# Fitting a helical minibinder to a dioxygenase loop and strand

An exposed loop running into a strand poses a mixed chemical problem. Its hydrophobic side chains offer surface to bury, but the backbone and charged groups among them pay a price for losing water unless they find new partners. Such a site lies on our target, terephthalate 1,2-dioxygenase, terminal oxygenase component subunit beta 1. All structures and outcomes here come from a structure prediction model rather than measurement, so real binding may differ.

Target sequence: MEKLRLTPELAFRVETLLAEYVDCIDDERYAEWPAFFDDRCLYKIITRDNHRRKLPIGLMYCDNRNMLRDRITSMKSANVYEPHTYRHALSRTVLSERPDGSIGARTGYIVARIMHDGQTDLFSTGVYEDSIAEVDGRLMFKERVVVIDSTSIDALLVIPL

Starting minibinder, 80 residues: GGYKEILKDPEMKEKAKAQLKEQFSKGDNIMPIIRLIIKNFIFDQRPGATKKEIQEIFEESKNAKSEEELQKLLEKYLFN

Modelled complex:
Amino acid sequence: MEKLRLTPELAFRVETLLAEYVDCIDDERYAEWPAFFDDRCLYKIITRDNHRRKLPIGLMYCDNRNMLRDRITSMKSANVYEPHTYRHALSRTVLSERPDGSIGARTGYIVARIMHDGQTDLFSTGVYEDSIAEVDGRLMFKERVVVIDSTSIDALLVIPL
Amino acid sequence: GGYKEILKDPEMKEKAKAQLKEQFSKGDNIMPIIRLIIKNFIFDQRPGATKKEIQEIFEESKNAKSEEELQKLLEKYLFN
Repeated sequence: MEKLRLTPELAFRVETLLAEYVDCIDDERYAEWPAFFDDRCLYKIITRDNHRRKLPIGLMYCDNRNMLRDRITSMKSANVYEPHTYRHALSRTVLSERPDGSIGARTGYIVARIMHDGQTDLFSTGVYEDSIAEVDGRLMFKERVVVIDSTSIDALLVIPL
Repeated sequence: GGYKEILKDPEMKEKAKAQLKEQFSKGDNIMPIIRLIIKNFIFDQRPGATKKEIQEIFEESKNAKSEEELQKLLEKYLFN
């Protein structure tokens, strides 16, 4: 993996990746979601307290792109959740150069959930902690750790955050 | 991959068990964690599972309403 240098151009490319990711999910283009990640990636959802304590069990742990594809396939076929969609709002991203040559990105988020009947709830707030690498000229997530603020979510997380 | 692979390491398995036991004793709302672990187990451990089997496992997780019932599901799906 080539070492990335943080320039205004790279920062814009990173911001674009982050925007396209949430647009993909919010537009219900779930089949496209796994392609945002490197083949050997980490997608993890964990509570803030468990993350700070470096505890092993979170809400979700996928460590390759095929696991992400399998989740989307299962979501479409299993019919085990009430229909809903998301709306993301992202904060400004804090960028850094990481020792491993990737770009670190830390972005706050708020997700509203819109139910089939139109009811809208504040569903999740938290922070994305990302490691982003360039693979074949394209920026991809090497890691996306979704650190959720609340431990009181009493619903299945079916749709990716 | 996933939790299945992580929990093959006996040291990590014990850390996970200790984590979950502590969270039960504190009365934390761990329902989302348990349901997501069971869902991930279905996706990771049951290639070729039928739609009906997946639905039955998800209904089992939704119907568990006590800490004892949830602990039994964790033993069934995460640690065994």

In the starting model, binder helix 1 lies against target Tyr61, helix 2 follows the target loop through Leu55, Pro56 and Ile57, and helix 3 covers target Leu59 on the adjoining strand. Each trial edits the current lead, the best design so far, and is compared with it.

## Binder helices 1 and 3

Trial 1 makes I6M and M31R, and predicted affinity increases. Binder Met6 rests against target Tyr61, as isoleucine did, while binder loop position 31 has no lasting contact before or after. Flexible methionine may fit the aromatic ring more comfortably, but the contacts do not explain the gain or assign it to either edit. Both are carried forward.

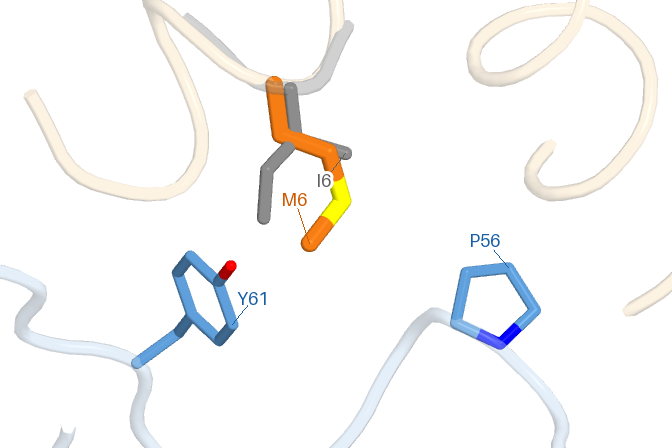
I6M beside target Pro56 and Tyr61, with the old side chain in gray, the new one in orange and target residues in blue. Here and below, any dashes link polar atoms that lie close in one sampled model; the text counts only contacts that most of the models share.

Trial 2 makes I33L and I34D, and the result is expected to be a much stronger binder. In helix 3, binder residue 33 trades target Leu59 and Thr151 for Thr47 and Ser150. Binder Asp34 just grazes target Asn50, replacing an isoleucine with no regular partner. The binder shifts, gaining contacts such as that of its Lys15 with target Pro56. It loses hydrogen bonds to target Asp63 and Asn50, but its Lys26 also escapes the like charge of target Arg53. The benefit may come from this overall reseating, and both edits join the current lead.

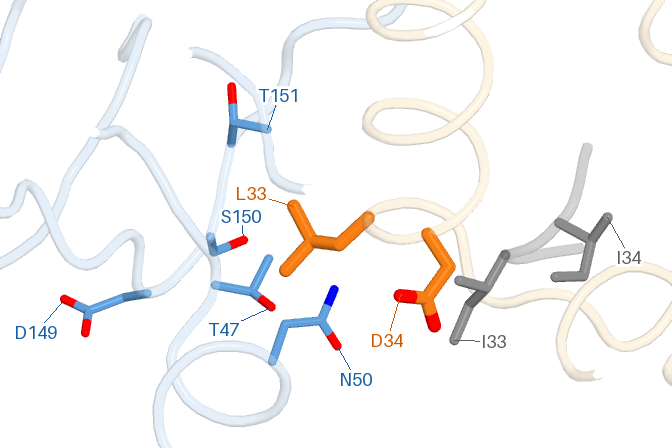
I33L and I34D near target Thr47, Asn50, Ser150 and Thr151, with the old binder overlaid on the new pose.

With D9N and F43K in trial 3, predicted affinity increases. Binder loop residue 9 stays clear of the target. On binder helix 3, Phe43 had touched target Ala78, Val80 and Leu156, whereas Lys43 has no settled partner. Meanwhile, binder Leu33 reaches target Leu59 and the backbone of binder Gly2 regains its hydrogen bond to target Asp63, although helix 1 loses some packing. The phenylalanine patch thus appears dispensable. Both edits are kept.

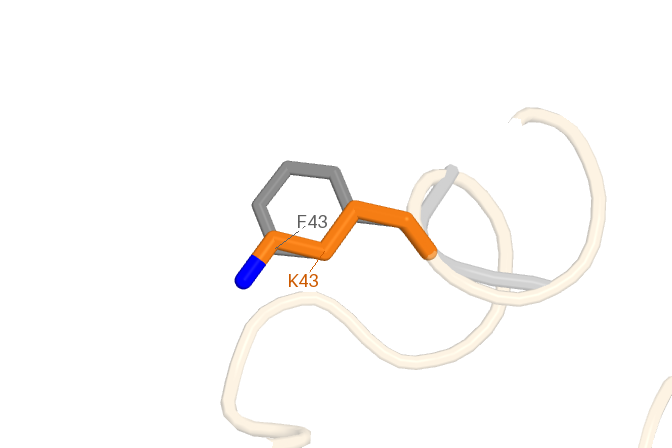
F43K, with the old binder overlaid on the new pose and no target residue near enough to draw.

## The binder's N-terminus and the target loop

Trial 4 introduces G1N and A16M, and predicted affinity decreases. Binder Ala16, in helix 2, sits against target Ile57, and methionine extends that contact to Pro56. Binder residue 1 now brushes target Met67 instead of Asp63, and the neighboring Gly2 loses its hydrogen bond. Touching more of the target need not mean fitting it better, though either edit could be responsible. Neither is kept.

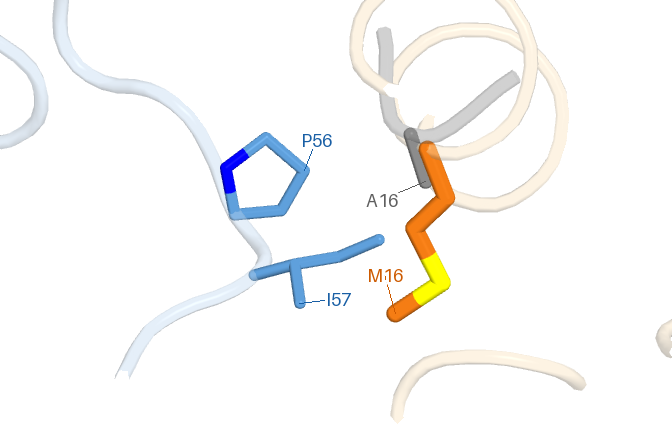
A16M beside target Pro56 and Ile57.

Trial 5 pairs G2W with Y3Q, giving what is expected to be a much weaker binder. Binder Trp2 lies against target Leu42 and Tyr61 but lacks glycine's bond to Asp63. Binder Gln3 retains contact with target Tyr61 while giving up tyrosine's contact with Ile57 and its hydrogen bond to the Gly58 backbone. Binder Met6 also leaves target Tyr61. Tyrosine's combination of a broad ring and a polar tip is plausibly hard to replace here, and the current lead stands.

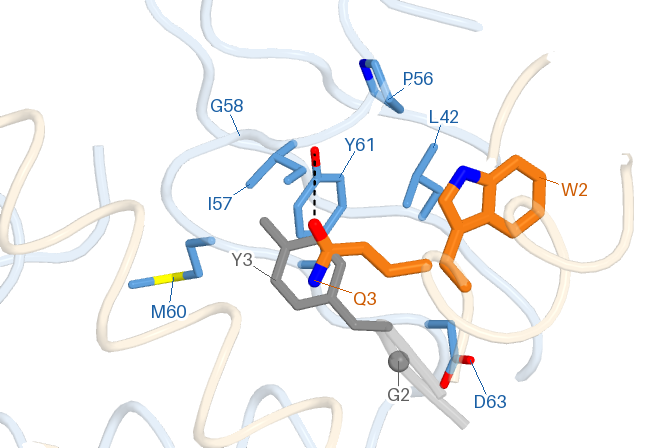
G2W and Y3Q among target Leu42, Ile57, Gly58, Tyr61 and Asp63.

In trial 6, Q19L and F41N decrease predicted affinity sharply. Binder Leu19 still touches target Leu55 and Ile57, but has no amide to reproduce glutamine's hydrogen bond to the Ile57 backbone. In helix 3, binder Asn41 keeps phenylalanine's contact with target Ile57 and adds a bond to the Gly58 backbone, and the binder shifts. That new bond may not repay the loss of the old one and of an aromatic ring. Both edits are dropped.

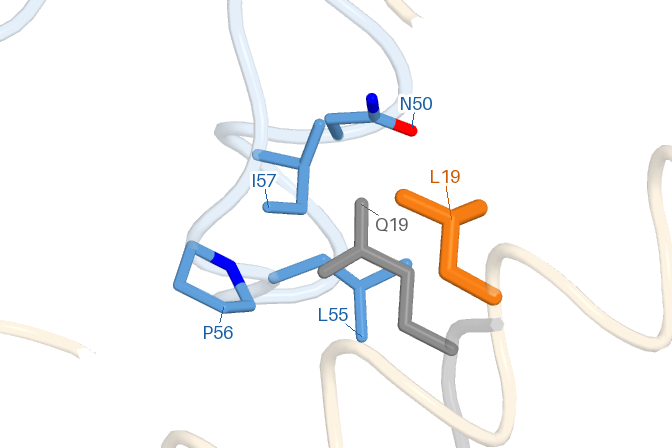
Q19L with target Asn50, Leu55, Pro56 and Ile57.

Trial 7 makes M6I and R31K, and this variant is expected to be a weaker binder. In the current lead, Met6 spans target Pro56 and Tyr61, whereas isoleucine reaches only Tyr61. The bond from binder Gly2 to target Asp63 also disappears, and binder residue 31 remains unengaged. Methionine's reach is a reasonable explanation, but position 31 changes too, as it did in trial 1. Neither edit is retained.

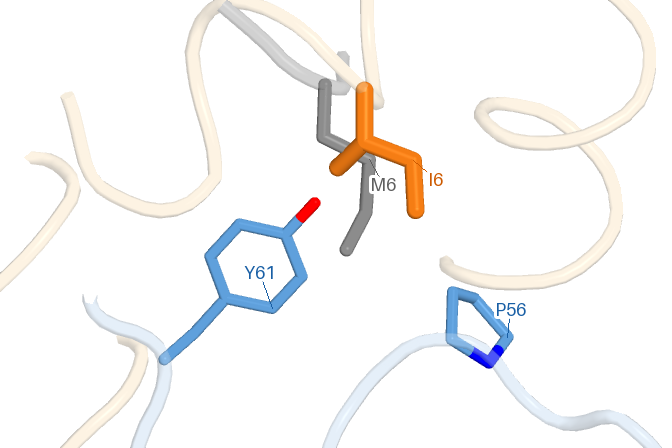
M6I next to target Pro56 and Tyr61.

## Around target Ile57 and Asp63

Trial 8 brings in A16Y and I37Y, with a large decrease in predicted affinity. Binder Tyr16 adds target Pro56 to alanine's Ile57 contact. Binder Ile37, in helix 3, had covered target Ile57, Gly58 and Leu59, but tyrosine misses Gly58. Binder Met6 and Leu33 also lose target Pro56 and Leu59, respectively, although binder Asp34 gains a hydrogen bond to target Asn50. Bulky rings around the same loop may pry neighboring contacts apart. The current lead is unchanged.

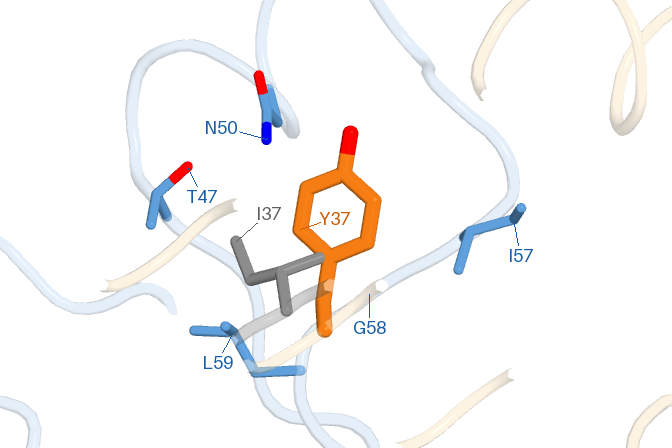
I37Y facing target Asn50, Ile57, Gly58 and Leu59.

After G2L and A16S in trial 9, the design is expected to be a much weaker binder. Binder Leu2 meets target Met67 in place of glycine's bond to Asp63, while binder Ser16 still touches target Ile57. Placing a hydroxyl against a hydrocarbon side chain could be costly, and leucine could restrict the N-terminal backbone, but the effects cannot be separated. Both are discarded.

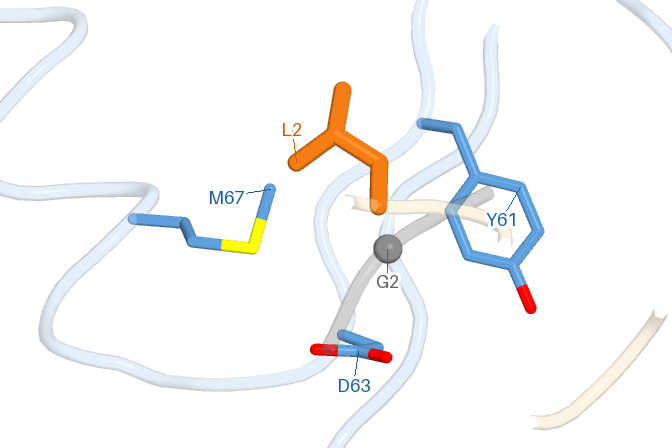
G2L near target Tyr61, Asp63 and Met67.

Trial 10 combines G1M and E22S, and predicted affinity decreases. Binder Glu22, in helix 2, forms a salt bridge with target Arg53 that short, neutral serine cannot replace. Binder Met1 skims target Met67 rather than Asp63, and binder Gly2 again loses its hydrogen bond. Either lost polar interaction may contribute, and the edits are set aside.

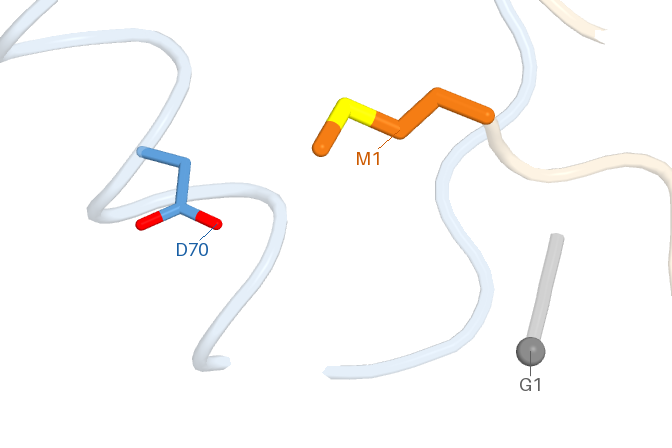
G1M with target Asp70, the old binder overlaid on the new pose.

Trial 11 makes K15Y and A16F, and predicted affinity decreases greatly. In the current lead, Lys15 and Ala16 lie against target Pro56 and Ile57, respectively. The variant cannot be placed reliably on the target, so its contacts are unknown. Adjacent aromatic rings might keep helix 2 from approaching the loop, though that is conjecture. Neither edit goes forward.

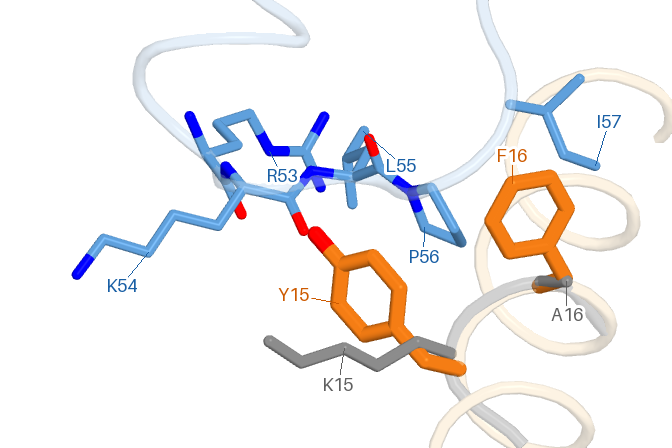
K15Y and A16F by target Leu55, Pro56 and Ile57, with the variant overlaid on the earlier design's pose.

Trial 12, with I37Y and F41W, is expected to yield a weaker binder. Binder Tyr37 again keeps target Ile57 and Leu59 but loses Gly58, and binder Trp41 touches target Ile57 just as phenylalanine did. The larger side chains find no new partners, suggesting that this face of helix 3 has little use for extra bulk. The current lead stays.

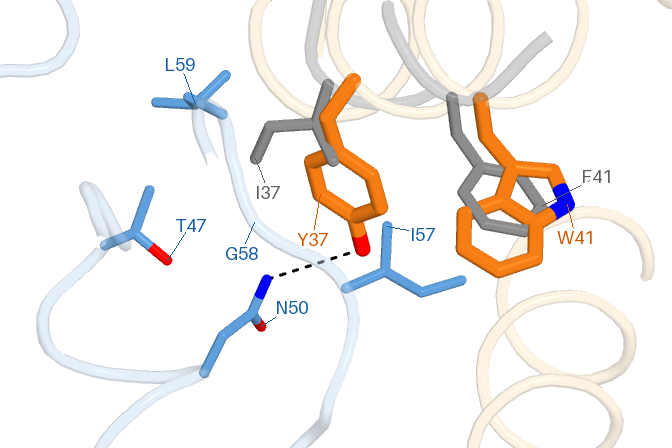
I37Y and F41W around target Ile57, Gly58 and Leu59.

## From target Arg53 to the strand

Trial 13 introduces E22L and I37R, and predicted affinity decreases steeply. The model gives no trustworthy placement, so we can reason only from the old contacts. Leucine cannot maintain binder Glu22's salt bridge to target Arg53, and arginine would bring a long, charged side chain to where binder Ile37 meets target Ile57 and Leu59. Both edits are left behind.

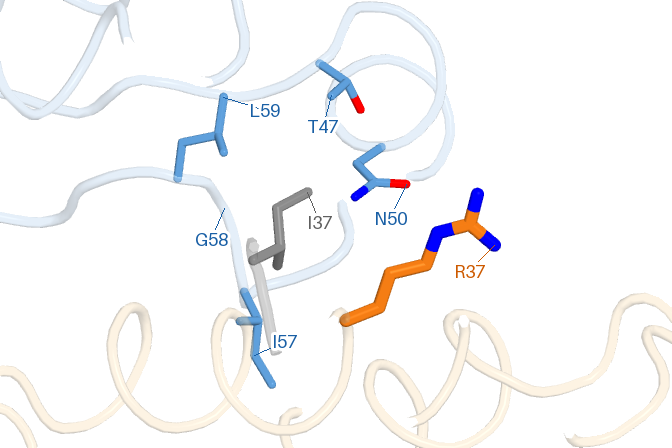
I37R near target Ile57, Gly58 and Leu59, with the variant overlaid on the earlier design's pose.

E5G and M6V, in trial 14, produce what is expected to be a weaker binder. Binder Gly5 loses glutamate's glancing contact with target Asp63, and binder Gly2 loses its bond to that residue. Binder Val6, like isoleucine earlier, retains target Tyr61 but misses Pro56. This fits a preference for a longer side chain, although glycine may also loosen helix 1. Neither is adopted.

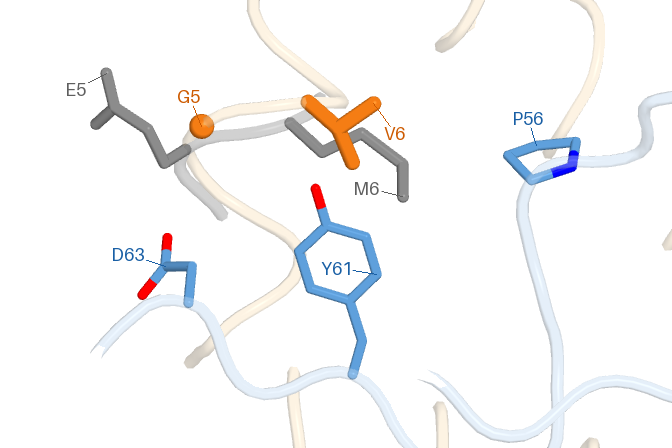
E5G and M6V with target Pro56, Tyr61 and Asp63.

Trial 15 makes Q19M and E22L, and predicted affinity decreases by a large margin. Binder Met19 stays against target Leu55 and Ile57 without glutamine's hydrogen bond to the backbone. Binder Leu22 forfeits the salt bridge, and binder Leu20 slips off target Ile57. As in trial 6, hydrophobic contact seems a poor substitute for a well-placed polar group. The edits are dropped.

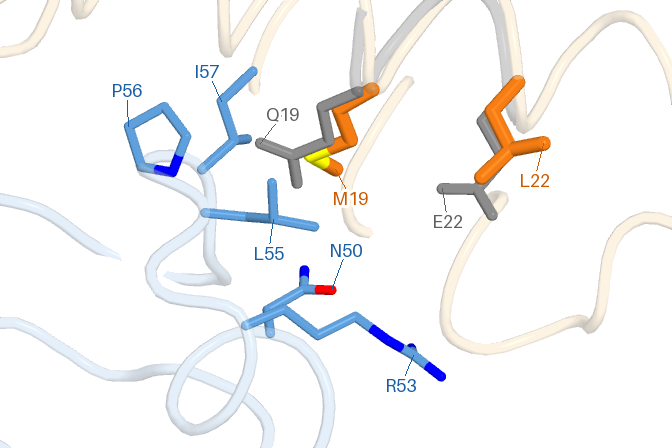
Q19M and E22L alongside target Arg53, Leu55 and Ile57.

With E22R and N40E, the trial 16 design is expected to be a much weaker binder. Binder Arg22 puts a positive charge beside target Arg53, turning attraction into likely repulsion. In helix 3, binder Asn40 had hydrogen-bonded to the backbone of target Leu59, whereas Glu40 finds no stable partner. Both changes plausibly hurt, and neither is kept.

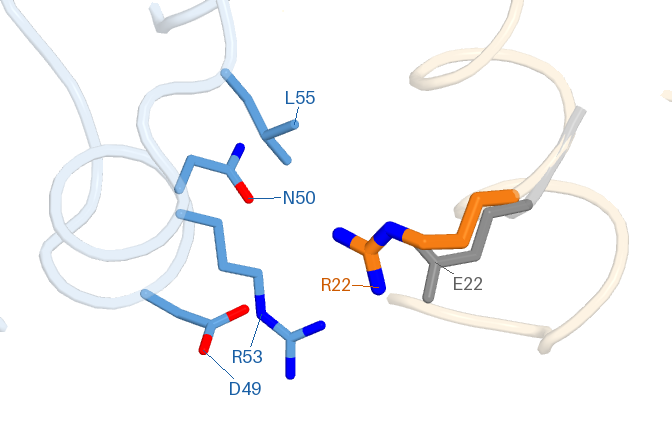
E22R near target Asp49, Asn50, Arg53 and Leu55.

Trial 17 makes G2K and I37S, and predicted affinity is essentially unchanged. Binder Lys2 exchanges the bond to target Asp63 for contacts with Tyr61 and Met67. Binder Ser37 keeps target Gly58 and Leu59 but loses Ile57, while binder Asp34 gains a hydrogen bond to target Asn50. Gains may offset losses, so neither the binder's Gly2 nor its Ile37 appears indispensable. The current lead remains in place.

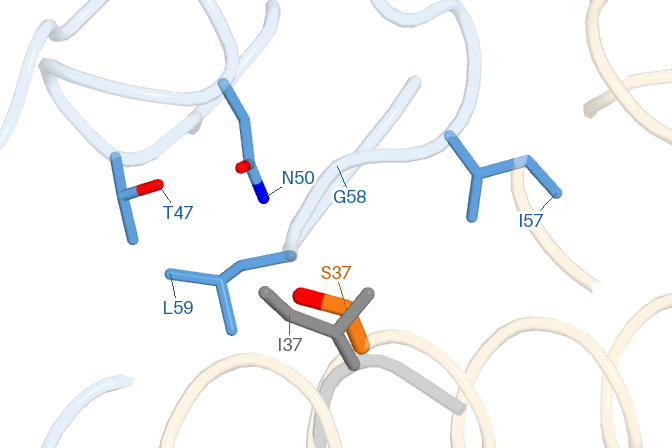
I37S facing target Asn50, Ile57, Gly58 and Leu59.

## The whole interface

The best design overall comes from trial 3 and carries I6M, D9N, M31R, I33L, I34D and F43K. It is expected to be a much stronger binder than the starting design, and its interface is modelled with confidence.

Final sequence: GGYKEMLKNPEMKEKAKAQLKEQFSKGDNIRPLDRLIIKNFIKDQRPGATKKEIQEIFEESKNAKSEEELQKLLEKYLFN

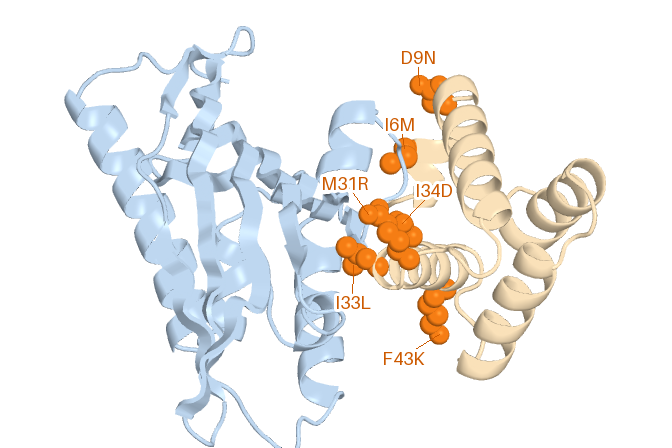
The final complex, with the target in pale blue, the binder in pale orange and side chains that differ from the start as orange spheres.

Because the edits come in pairs, preferences at single positions remain inferences. The predictions favor a close hydrophobic fit around target Ile57, supplied by binder Tyr3, Ala16, Leu20, Ile37 and Phe41. On either side, they favor a long, flexible binder Met6 across target Pro56 and Tyr61, and binder Leu33 and Leu36 over target Leu59, with polar Asp34 accompanying Leu33.

They also favor polar partners for the target's backbone: binder Tyr3 for Gly58, and the amides of binder Gln19 and Asn40 for Ile57 and Leu59, respectively. An acidic side chain at binder position 22 complements target Arg53.

On the binder, the predictions argue against exceeding alanine's size at 16, using short branched residues at 6, making 19 hydrophobic, removing or reversing the charge at 22, and placing tyrosine or arginine at 37, where serine is tolerated alongside Lys2. What they favor overall is snug coverage of the target loop, with partners for its backbone and the nearby charge.